Mutating a nanobody against a bacterial carbonic anhydrase

The starting design was a nanobody that set all three CDR loops against an acidic patch of helices and loops on carbonic anhydrase from a Gammaproteobacteria bacterium.

Target sequence: MNDSDSPGQNAVEALLQGVRSFREREYGEPGALMPNLSSGQQPGVMMIACADSRVDPALIFGARPGDLLVVRVVANLAPPPDTDSLDSGVMSAVELGLKTLGIPHLIVCGHSGCAGVRTALDEALHDVVPEDYCLHEWTTVAVPACEEVIAAHGELSADKLARHAEQRSILKSLENLRAHPWLQDLETSGKLTLHGWWFDIATGDLWIADPETGDFVSV

Starting nanobody: QVQLQESGGGSVQPGGSLTLSCAASGYLARYYGRGWFRQAPGKENEGVAAISRRGKYITYADSVKGRFTISRDNAKDTVYLRMNSLKPEDTAIYYCASVRNPDLSTGRARYWGQGTQVTVSS

Modelled complex:
Amino acid sequence: MNDSDSPGQNAVEALLQGVRSFREREYGEPGALMPNLSSGQQPGVMMIACADSRVDPALIFGARPGDLLVVRVVANLAPPPDTDSLDSGVMSAVELGLKTLGIPHLIVCGHSGCAGVRTALDEALHDVVPEDYCLHEWTTVAVPACEEVIAAHGELSADKLARHAEQRSILKSLENLRAHPWLQDLETSGKLTLHGWWFDIATGDLWIADPETGDFVSV
Amino acid sequence: QVQLQESGGGSVQPGGSLTLSCAASGYLARYYGRGWFRQAPGKENEGVAAISRRGKYITYADSVKGRFTISRDNAKDTVYLRMNSLKPEDTAIYYCASVRNPDLSTGRARYWGQGTQVTVSS
């Protein structure tokens, strides 16, 4: 057996080297950012983003340590209230960011080619579900958006529906967040602004939902 | 969580009919299919009928085909099992369960009701 053909092991070793290089760059200079942050954080933006390996928010947006409070979950979903434990992980981060830290901006950032949204779209189209319990139950958060898209654009193939479903799912997650009364109160009082963003992996373009219409417009 | 409540069990003579109901509550209830399973005295739990989330796919055990009909009313989150031409061998505790896809294997069930007794005797 030739271990040189084991990319998983080489990838792990590369990460170990990466942390050593990071320490040299970020801790060895006078005025370094990381030591100055050791007492806490005050990010201006919180982001719910996808776990997809291609859409790391710090890399896409050029953010430095301390700039973003980020939670990454399959398909960048935020469940509605009253879902028992389904919402607890995402909502714990949201409570920390918005209540404890007082962060004034929350962005739900989706992307093109989202496998989690595609799972929900296939469920809505074909009346079959994933065999995995957690993936099935989690992706149901996107199913209502997929059903709306199918009703509106039913002649399109699943591949063509996907962009619509990805963007509509972001809006559904924003609606779900607003269904929490305390979050709605922050927004109504002007202490919080919600944003829907969609990143196109193929082009590098960012699209932003218009807060009045929900239409996504490229920037 | 899904909570399931069976009703409609009872005693009936051979050849009779009964309709079982399974009402579901909880956020996830509408995102599962439903199945009926039964356990007769001294026997293992067996699948009877299952229906997919929207009702597109239905599966029956060979022993009940032509006699039992499963249906669902998604507005009420309720699934029904209409049992006709009942036989003594249909006597069992009938359980409703949430299933991902209509499969009569008990290993595919996620949430279970408490069961309702059906007795068929002269």
């Amino acid at each position: 057996m030739n271990d040189s053909d084991s990319p998983g092991q080489n990838a792990v070793e590369a990460l170990l080297q990466g942390v050593r290089s990071f320490r040299e760059r970020e801790y060895g200079e006078p005025g370094a950012l990381m030591p100055n942050l050791s007492s806490g954080q005050q990010p201006g933006v919180m982001m719910i983003a996808c776990a997809d390996s291609r859409v790391d928010p710090a890399l896409i947006f050029g953010a430095r340590p301390g700039d973003l409070l980020v939670v990454r979950v399959v398909a960048n979903l935020a469940p509605p209230p009253d879902t028992d434990s389904l919402d607890s992980g995402v909502m714990s981060a949201v409570e920390l960011g918005l209540k404890t830290l007082g962060i004034p901006h929350l962005i739900v950032c989706g992307h093109s080619g989202c496998a989690g949204v595609r799972t929900a779209l296939d469920e809505a189209l074909h009346d079959v579900v994933p065999e995995d319990y957690c993936l099935h139950e989690w992706t149901t958060v996107a199913v209502p958006a997929c059903e709306e898209v199918i009703a509106a654009h039913g002649e399109l193939s699943a591949d063509k529906l996907a962009r619509h479903a990805e963007q509509r799912s972001i809006l559904k997650s924003l609606e779900n967040l607003r269904a929490h009364p305390w979050l709605q109160d922050l927004e109504t009082s002007g202490k919080l602004t919600l944003h829907g963003w969609w990143f196109d992996i193929a082009t590098g373009d960012l699209w932003i939902a218009d807060p009045e219409t929900g239409d996504f417009v490229s920037v | 969580q899904v909570q399931l409540q069976e009703s409609g069990g009872g005693s009936v003579q051979p050849g009779g009919s009964l309709t079982l109901s399974c009402a579901a509550s909880g956020y996830l209830a509408r995102y599962y299919g439903r199945g009926w399973f039964r356990q007769a005295p001294g026997k293992e739990n067996e699948g009877v009928a299952a229906i997919s989330r929207r009702g597109k796919y239905i599966t029956y055990a060979d022993s009940v085909k032509g006699r039992f009909t499963i249906s669902r009313d998604n507005a009420k989150d309720t699934v029904y099992l209409r049992m006709n031409s009942l036989k003594p061998e249909d006597t069992a505790i009938y359980y409703c369960a949430s299933v991902r896809n209509p499969d009569l294997s008990t290993g595919r069930a996620r949430y279970w009701g408490q069961g309702t007794q059906v007795t068929v005797s002269s």

In CDR1, Y27 lay against target P80, T83 and L86, while L28, Y31 and Y32 met the helical stretch around target E137. CDR2 gathered around target D127, and CDR3 reached target V129, E131, Y133, H136 and E137. Numbering is sequential along each chain, not by an antibody scheme, and all mutations are in the binder. The structures and their effects on binding were computed, and none was tested experimentally.

The first variant, Y to F at position 32, ranked far worse than the start. This CDR1 tyrosine had packed against target H136 and E137 and hydrogen bonded to E137, and with phenylalanine the nanobody could not be placed reliably. Only a hydroxyl was removed, which suggests that its bond helped anchor the loop.

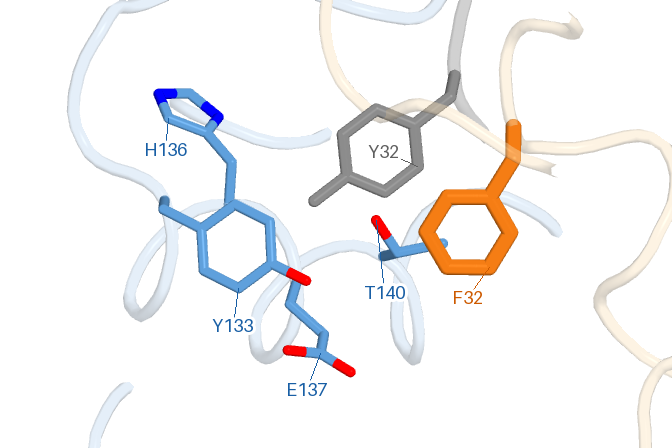
Y to F at position 32, with the old side chain gray, the new one orange, and target Y133, H136, E137 and T140 blue. Dashes in these pictures mark polar contacts in a single prediction; the text follows the consensus of the predictions, so the two can differ.

S to G at position 52, in CDR2, ranked worse. The serine had hydrogen bonded to target D127, and the variant had no dependable pose. Glycine lacks the hydroxyl and may also have loosened the loop.

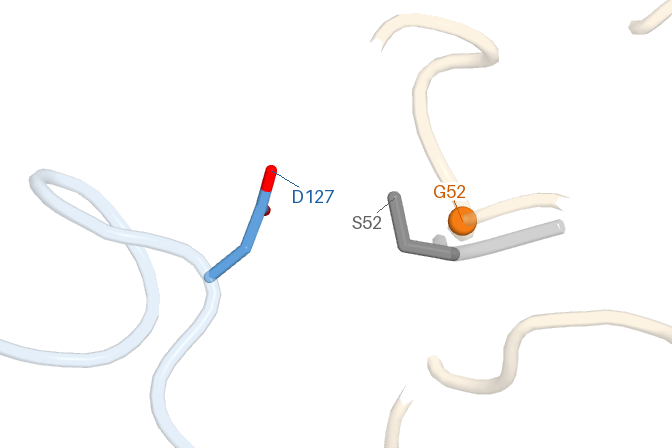
S to G at position 52, beside target D127.

With Y to A at position 31, R to G at position 53 and R to K at position 110, the modelled interface improved, and this became the parent sequence, the base for further mutations. A31 kept the backbone bond to target H136 but lost target V143, G53 gave up a salt bridge to target E147, and K110 kept the arginine's contacts. Binder R54 gained a salt bridge to target E123 and G55 a backbone bond to target D127, while N101 lost its bond to target V129. CDR2 may have settled better, but no single mutation can be credited.

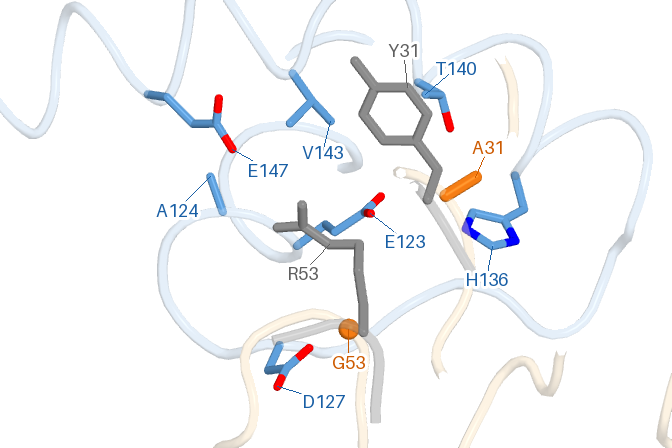
Y to A at position 31 and R to G at position 53, near target D127, H136, V143 and E147.

Combining G to R at position 53, K to R at position 56 and Y to H at position 57 left the ranking about level, so the parent sequence stayed. R53 recovered the bridge to target E147, and R56 and H57 bonded to the backbone of target L125 and H126, respectively. Binder R54 lost its bridge to target E123, perhaps offsetting those gains.

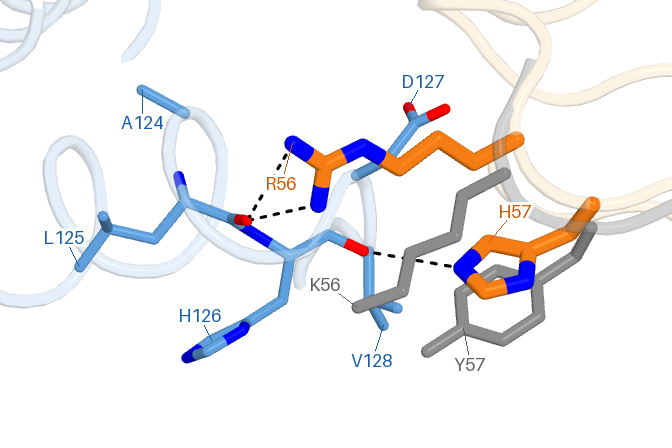
K to R at position 56 and Y to H at position 57, near target L125, H126 and D127.

The reversion K to R at position 110 made little difference and was not kept. Both side chains packed against target Y133 and formed a salt bridge with E137, so either positive residue seemed adequate at this CDR3 position.

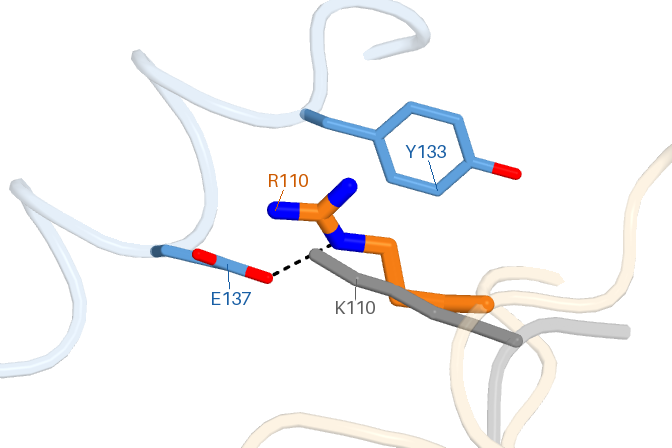
K to R at position 110, with target Y133 and E137.

R to W at position 30, R to S at position 108 and K to N at position 110 together ranked far worse. R30 had only grazed target P144 and E147, but R108 and K110 had paired with target E131 and E137. No convincing pose emerged, plausibly because three positive charges facing an acidic surface were removed at once.

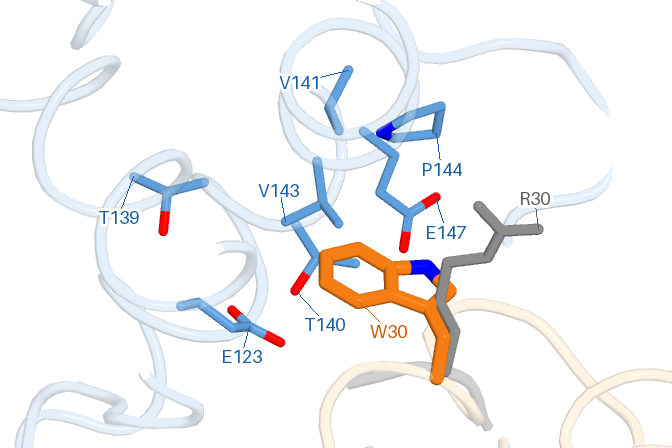
R to W at position 30, laid onto the earlier pose near target T140, P144 and E147.

After S to T at position 52, G to N at position 55 and R to Y at position 100, the modelled interface deteriorated sharply. S52 and the G55 backbone had bonded to target D127, while R100 had lain along target V129, E131, Y133 and H136. The new pose was too uncertain to interpret, and either CDR2 or CDR3 could have been responsible.

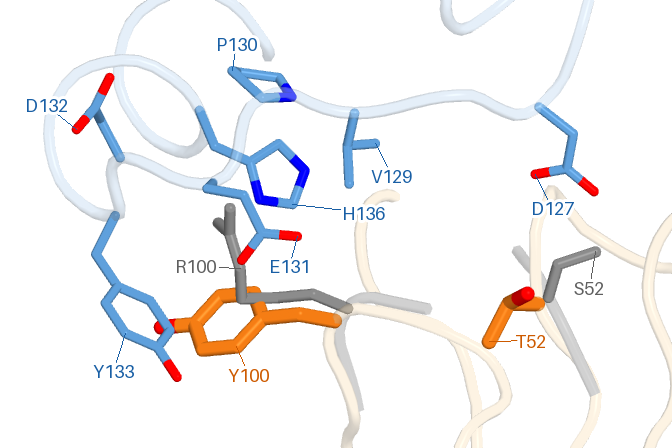
R to Y at position 100 and S to T at position 52, laid onto the earlier pose near target D127, E131 and Y133.

G to P at position 53 ranked better and was carried forward. The glycine backbone had bonded to target D127, whereas proline only brushed D127 and V129. The contacts do not explain the gain, though proline may have stiffened CDR2 in a useful shape.

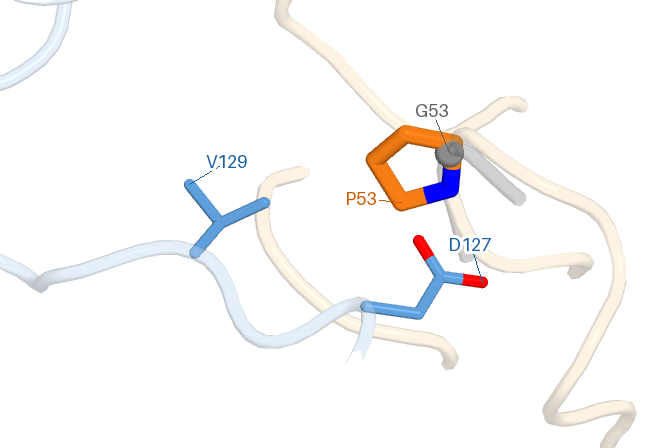
G to P at position 53, beside target D127 and V129.

A variant with A to Y at position 31, R to L at position 54 and R to P at position 100 improved the modelled interface and became the parent sequence. Y31 again reached target V143. L54 held onto target D127 through its backbone and packing, but gave up salt bridges to target E123, D127 and E147. P100 kept only the packing against target Y133, to which binder R108 gained a backbone bond. Added packing or a firmer CDR3 may have outweighed the lost polar contacts, although the mutations were not separated.

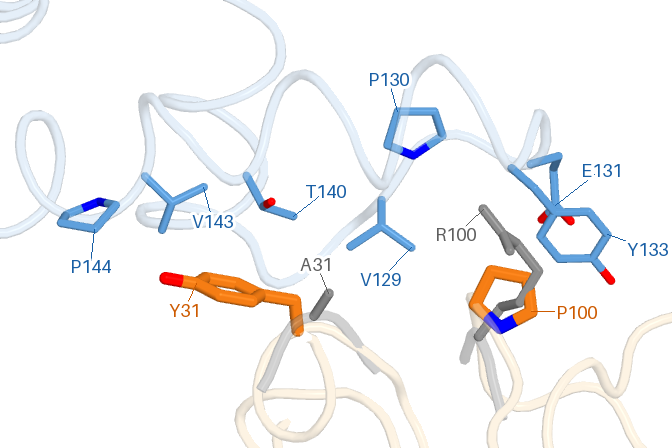
R to P at position 100 and A to Y at position 31, near target E131, Y133, T140 and V143.

On its own, N to Y at position 101 ranked far worse. This CDR3 asparagine had hydrogen bonded to target E131 and the backbone of V129, and tyrosine merely rested against them. CDR1 contacts shifted too, with Y31 losing its backbone bond to target H136. The ring was probably too bulky for a site suited to a small polar group.

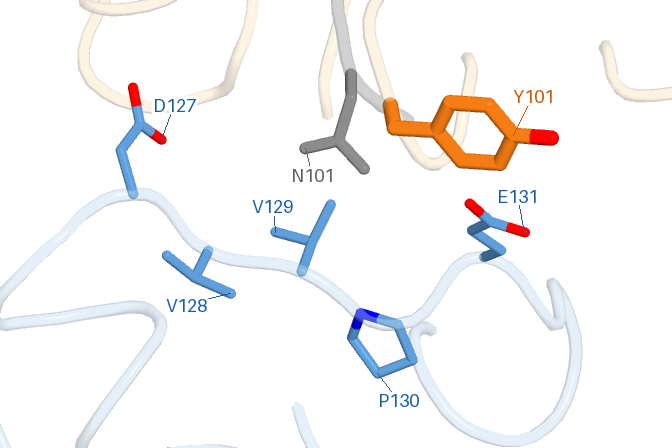
N to Y at position 101, beside target V129, P130 and E131.

With K to I at position 56, the modelled interface deteriorated. Isoleucine kept the backbone bond and packing with target D127, and the only contact lost was between binder L28 and target T140. The local contacts offer no explanation, but losing a positive charge near an aspartate may have mattered.

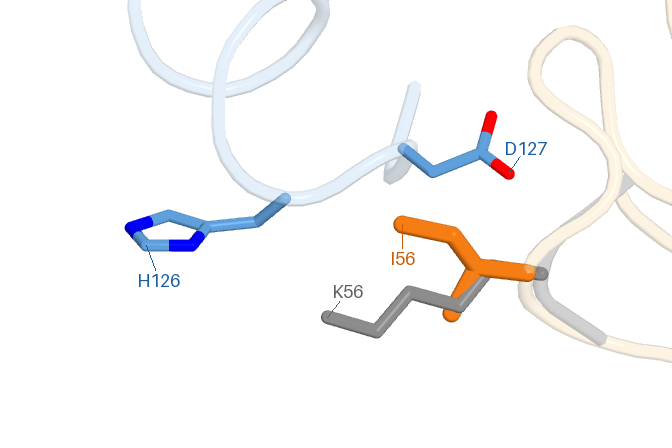
K to I at position 56, with target H126 and D127.

Y to L at position 31, L to H at position 54 and R to Y at position 108 gave a variant that ranked far worse and lacked a trustworthy pose. Y31 had covered target T140 and V143, L54 had contacted target D127, and R108 had bridged to target E131. Tyrosine cannot replace that charge pair, which is one possible cause among several.

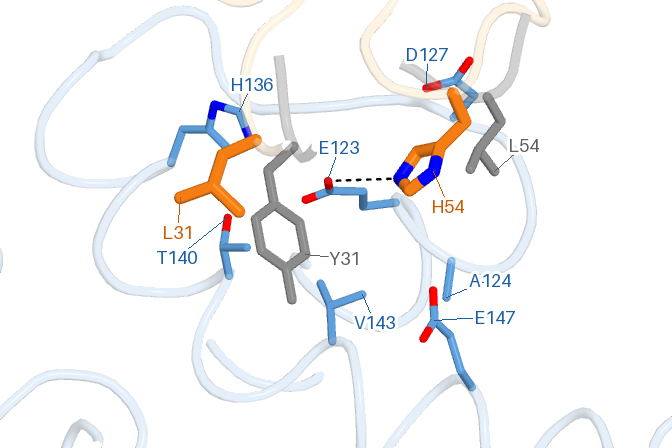
Y to L at position 31 and L to H at position 54, near target D127, T140 and V143.

The combination of L to F at position 28, S to N at position 52 and R to T at position 108 also ranked far worse. The old residues had met target E137 and T140, D127, and E131 and Y133, respectively, and their replacements could not be placed with confidence. Every variant altering S52 or R108 had ranked worse, though R108 was never changed alone.

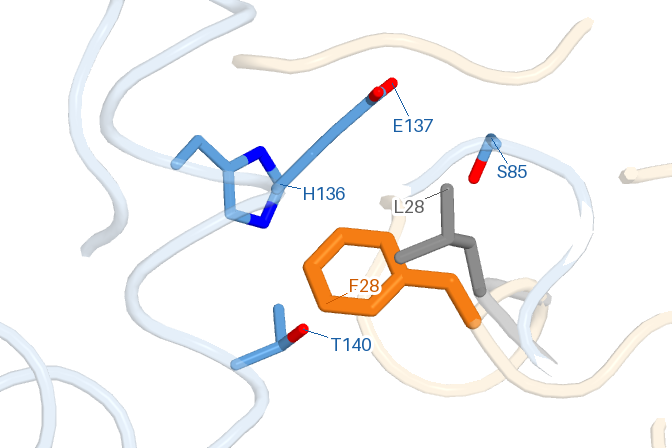
L to F at position 28, laid onto the earlier pose near target S85, E137 and T140.

When L to F at position 28 came with Y to N at position 32 and P to R at position 53, the variant ranked worse. F28 reached target T83 and L86, and R53 bridged to target E123 and E147, while binder R30 lost its own bridge to E147. N32 bonded to target H136 but lost the ring packing and the bond to target E137. The new contacts apparently could not make up for what the tyrosine or proline had supplied.

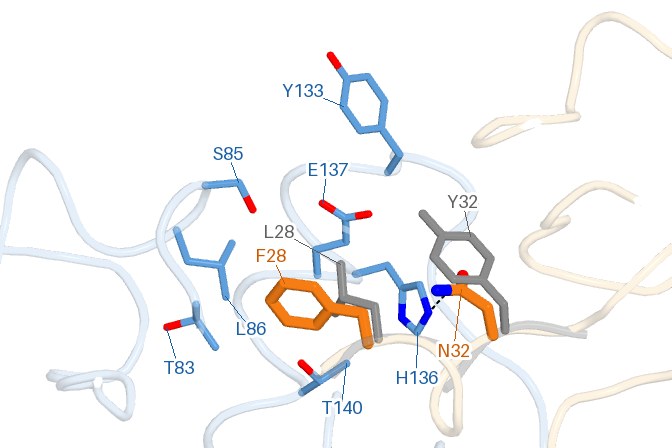
L to F at position 28 and Y to N at position 32, near target T83, L86, H136 and E137.

Y to N at position 31 left the ranking essentially unchanged and was not adopted. Asparagine kept the backbone bond to target H136 and the packing against T140, trading contact with target V143 for hydrogen bonds to E123 and T140. The exchange appeared roughly even.

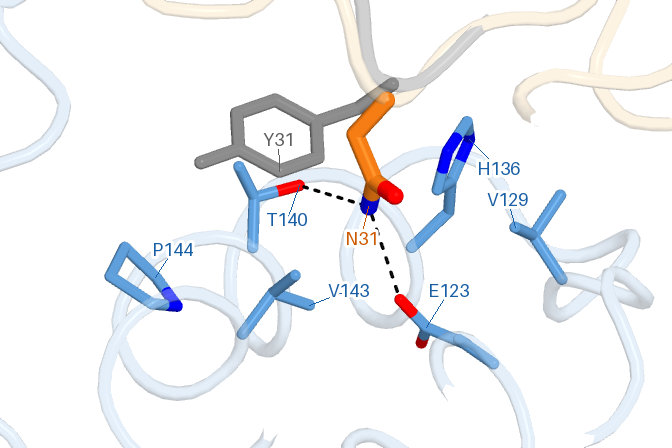
Y to N at position 31, with target E123, H136, T140 and V143.

With Y to I at position 27, S to T at position 52 and N to V at position 101, the modelled interface deteriorated greatly. I27 kept target P80 but lost T83 and L86, and V101 touched target V129 without the asparagine's hydrogen bonds. T52 still bonded to target D127, but binder Y31 and Y32 lost their bonds to target H136 and E137. The cost may have been shared between CDR1 and CDR3.

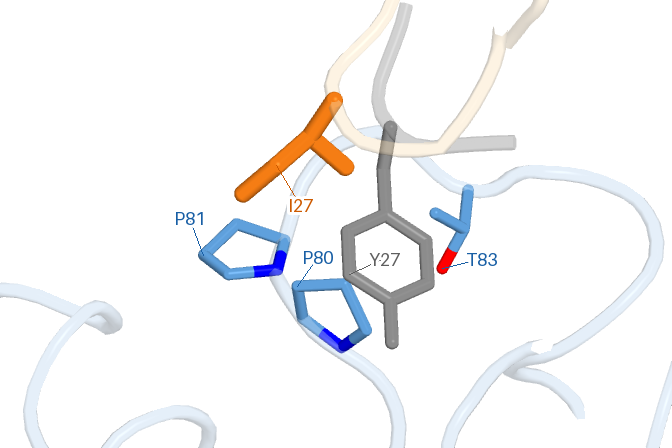
Y to I at position 27, with the old binder laid onto the new pose near target P80, P81 and T83.

The best design therefore carried P53, L54, P100 and K110, with position 31 back to tyrosine. It ranked far better than the start, and its interface was predicted with moderate confidence.

Final nanobody: QVQLQESGGGSVQPGGSLTLSCAASGYLARYYGRGWFRQAPGKENEGVAAISPLGKYITYADSVKGRFTISRDNAKDTVYLRMNSLKPEDTAIYYCASVPNPDLSTGRAKYWGQGTQVTVSS

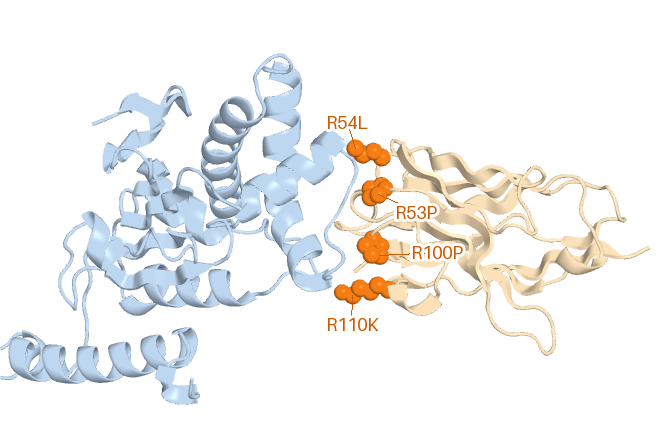
The final complex, with the target pale blue, the binder pale orange and side chains that differ from the start as orange spheres.

For this target, the predictions favor a binder with tyrosine at 32 bonding to target E137, serine at 52 bonding to target D127, and asparagine at 101 bonding to target V129 and E131. They also favor CDR2 backbone bonds to target D127 from positions 54 to 56, with lysine over isoleucine at 56 and proline at 53. On the weaker evidence of combined mutations, they favor an aromatic ring at 27, leucine at 54, proline at 100, and positive residues at 108 and 110 facing target E131 and E137. Position 31 accepted tyrosine or asparagine, and 110 lysine or arginine. The predictions argue against replacing the hydrogen bonding side chains at 32, 52 and 101, and against assuming that an acidic surface will reward every added salt bridge.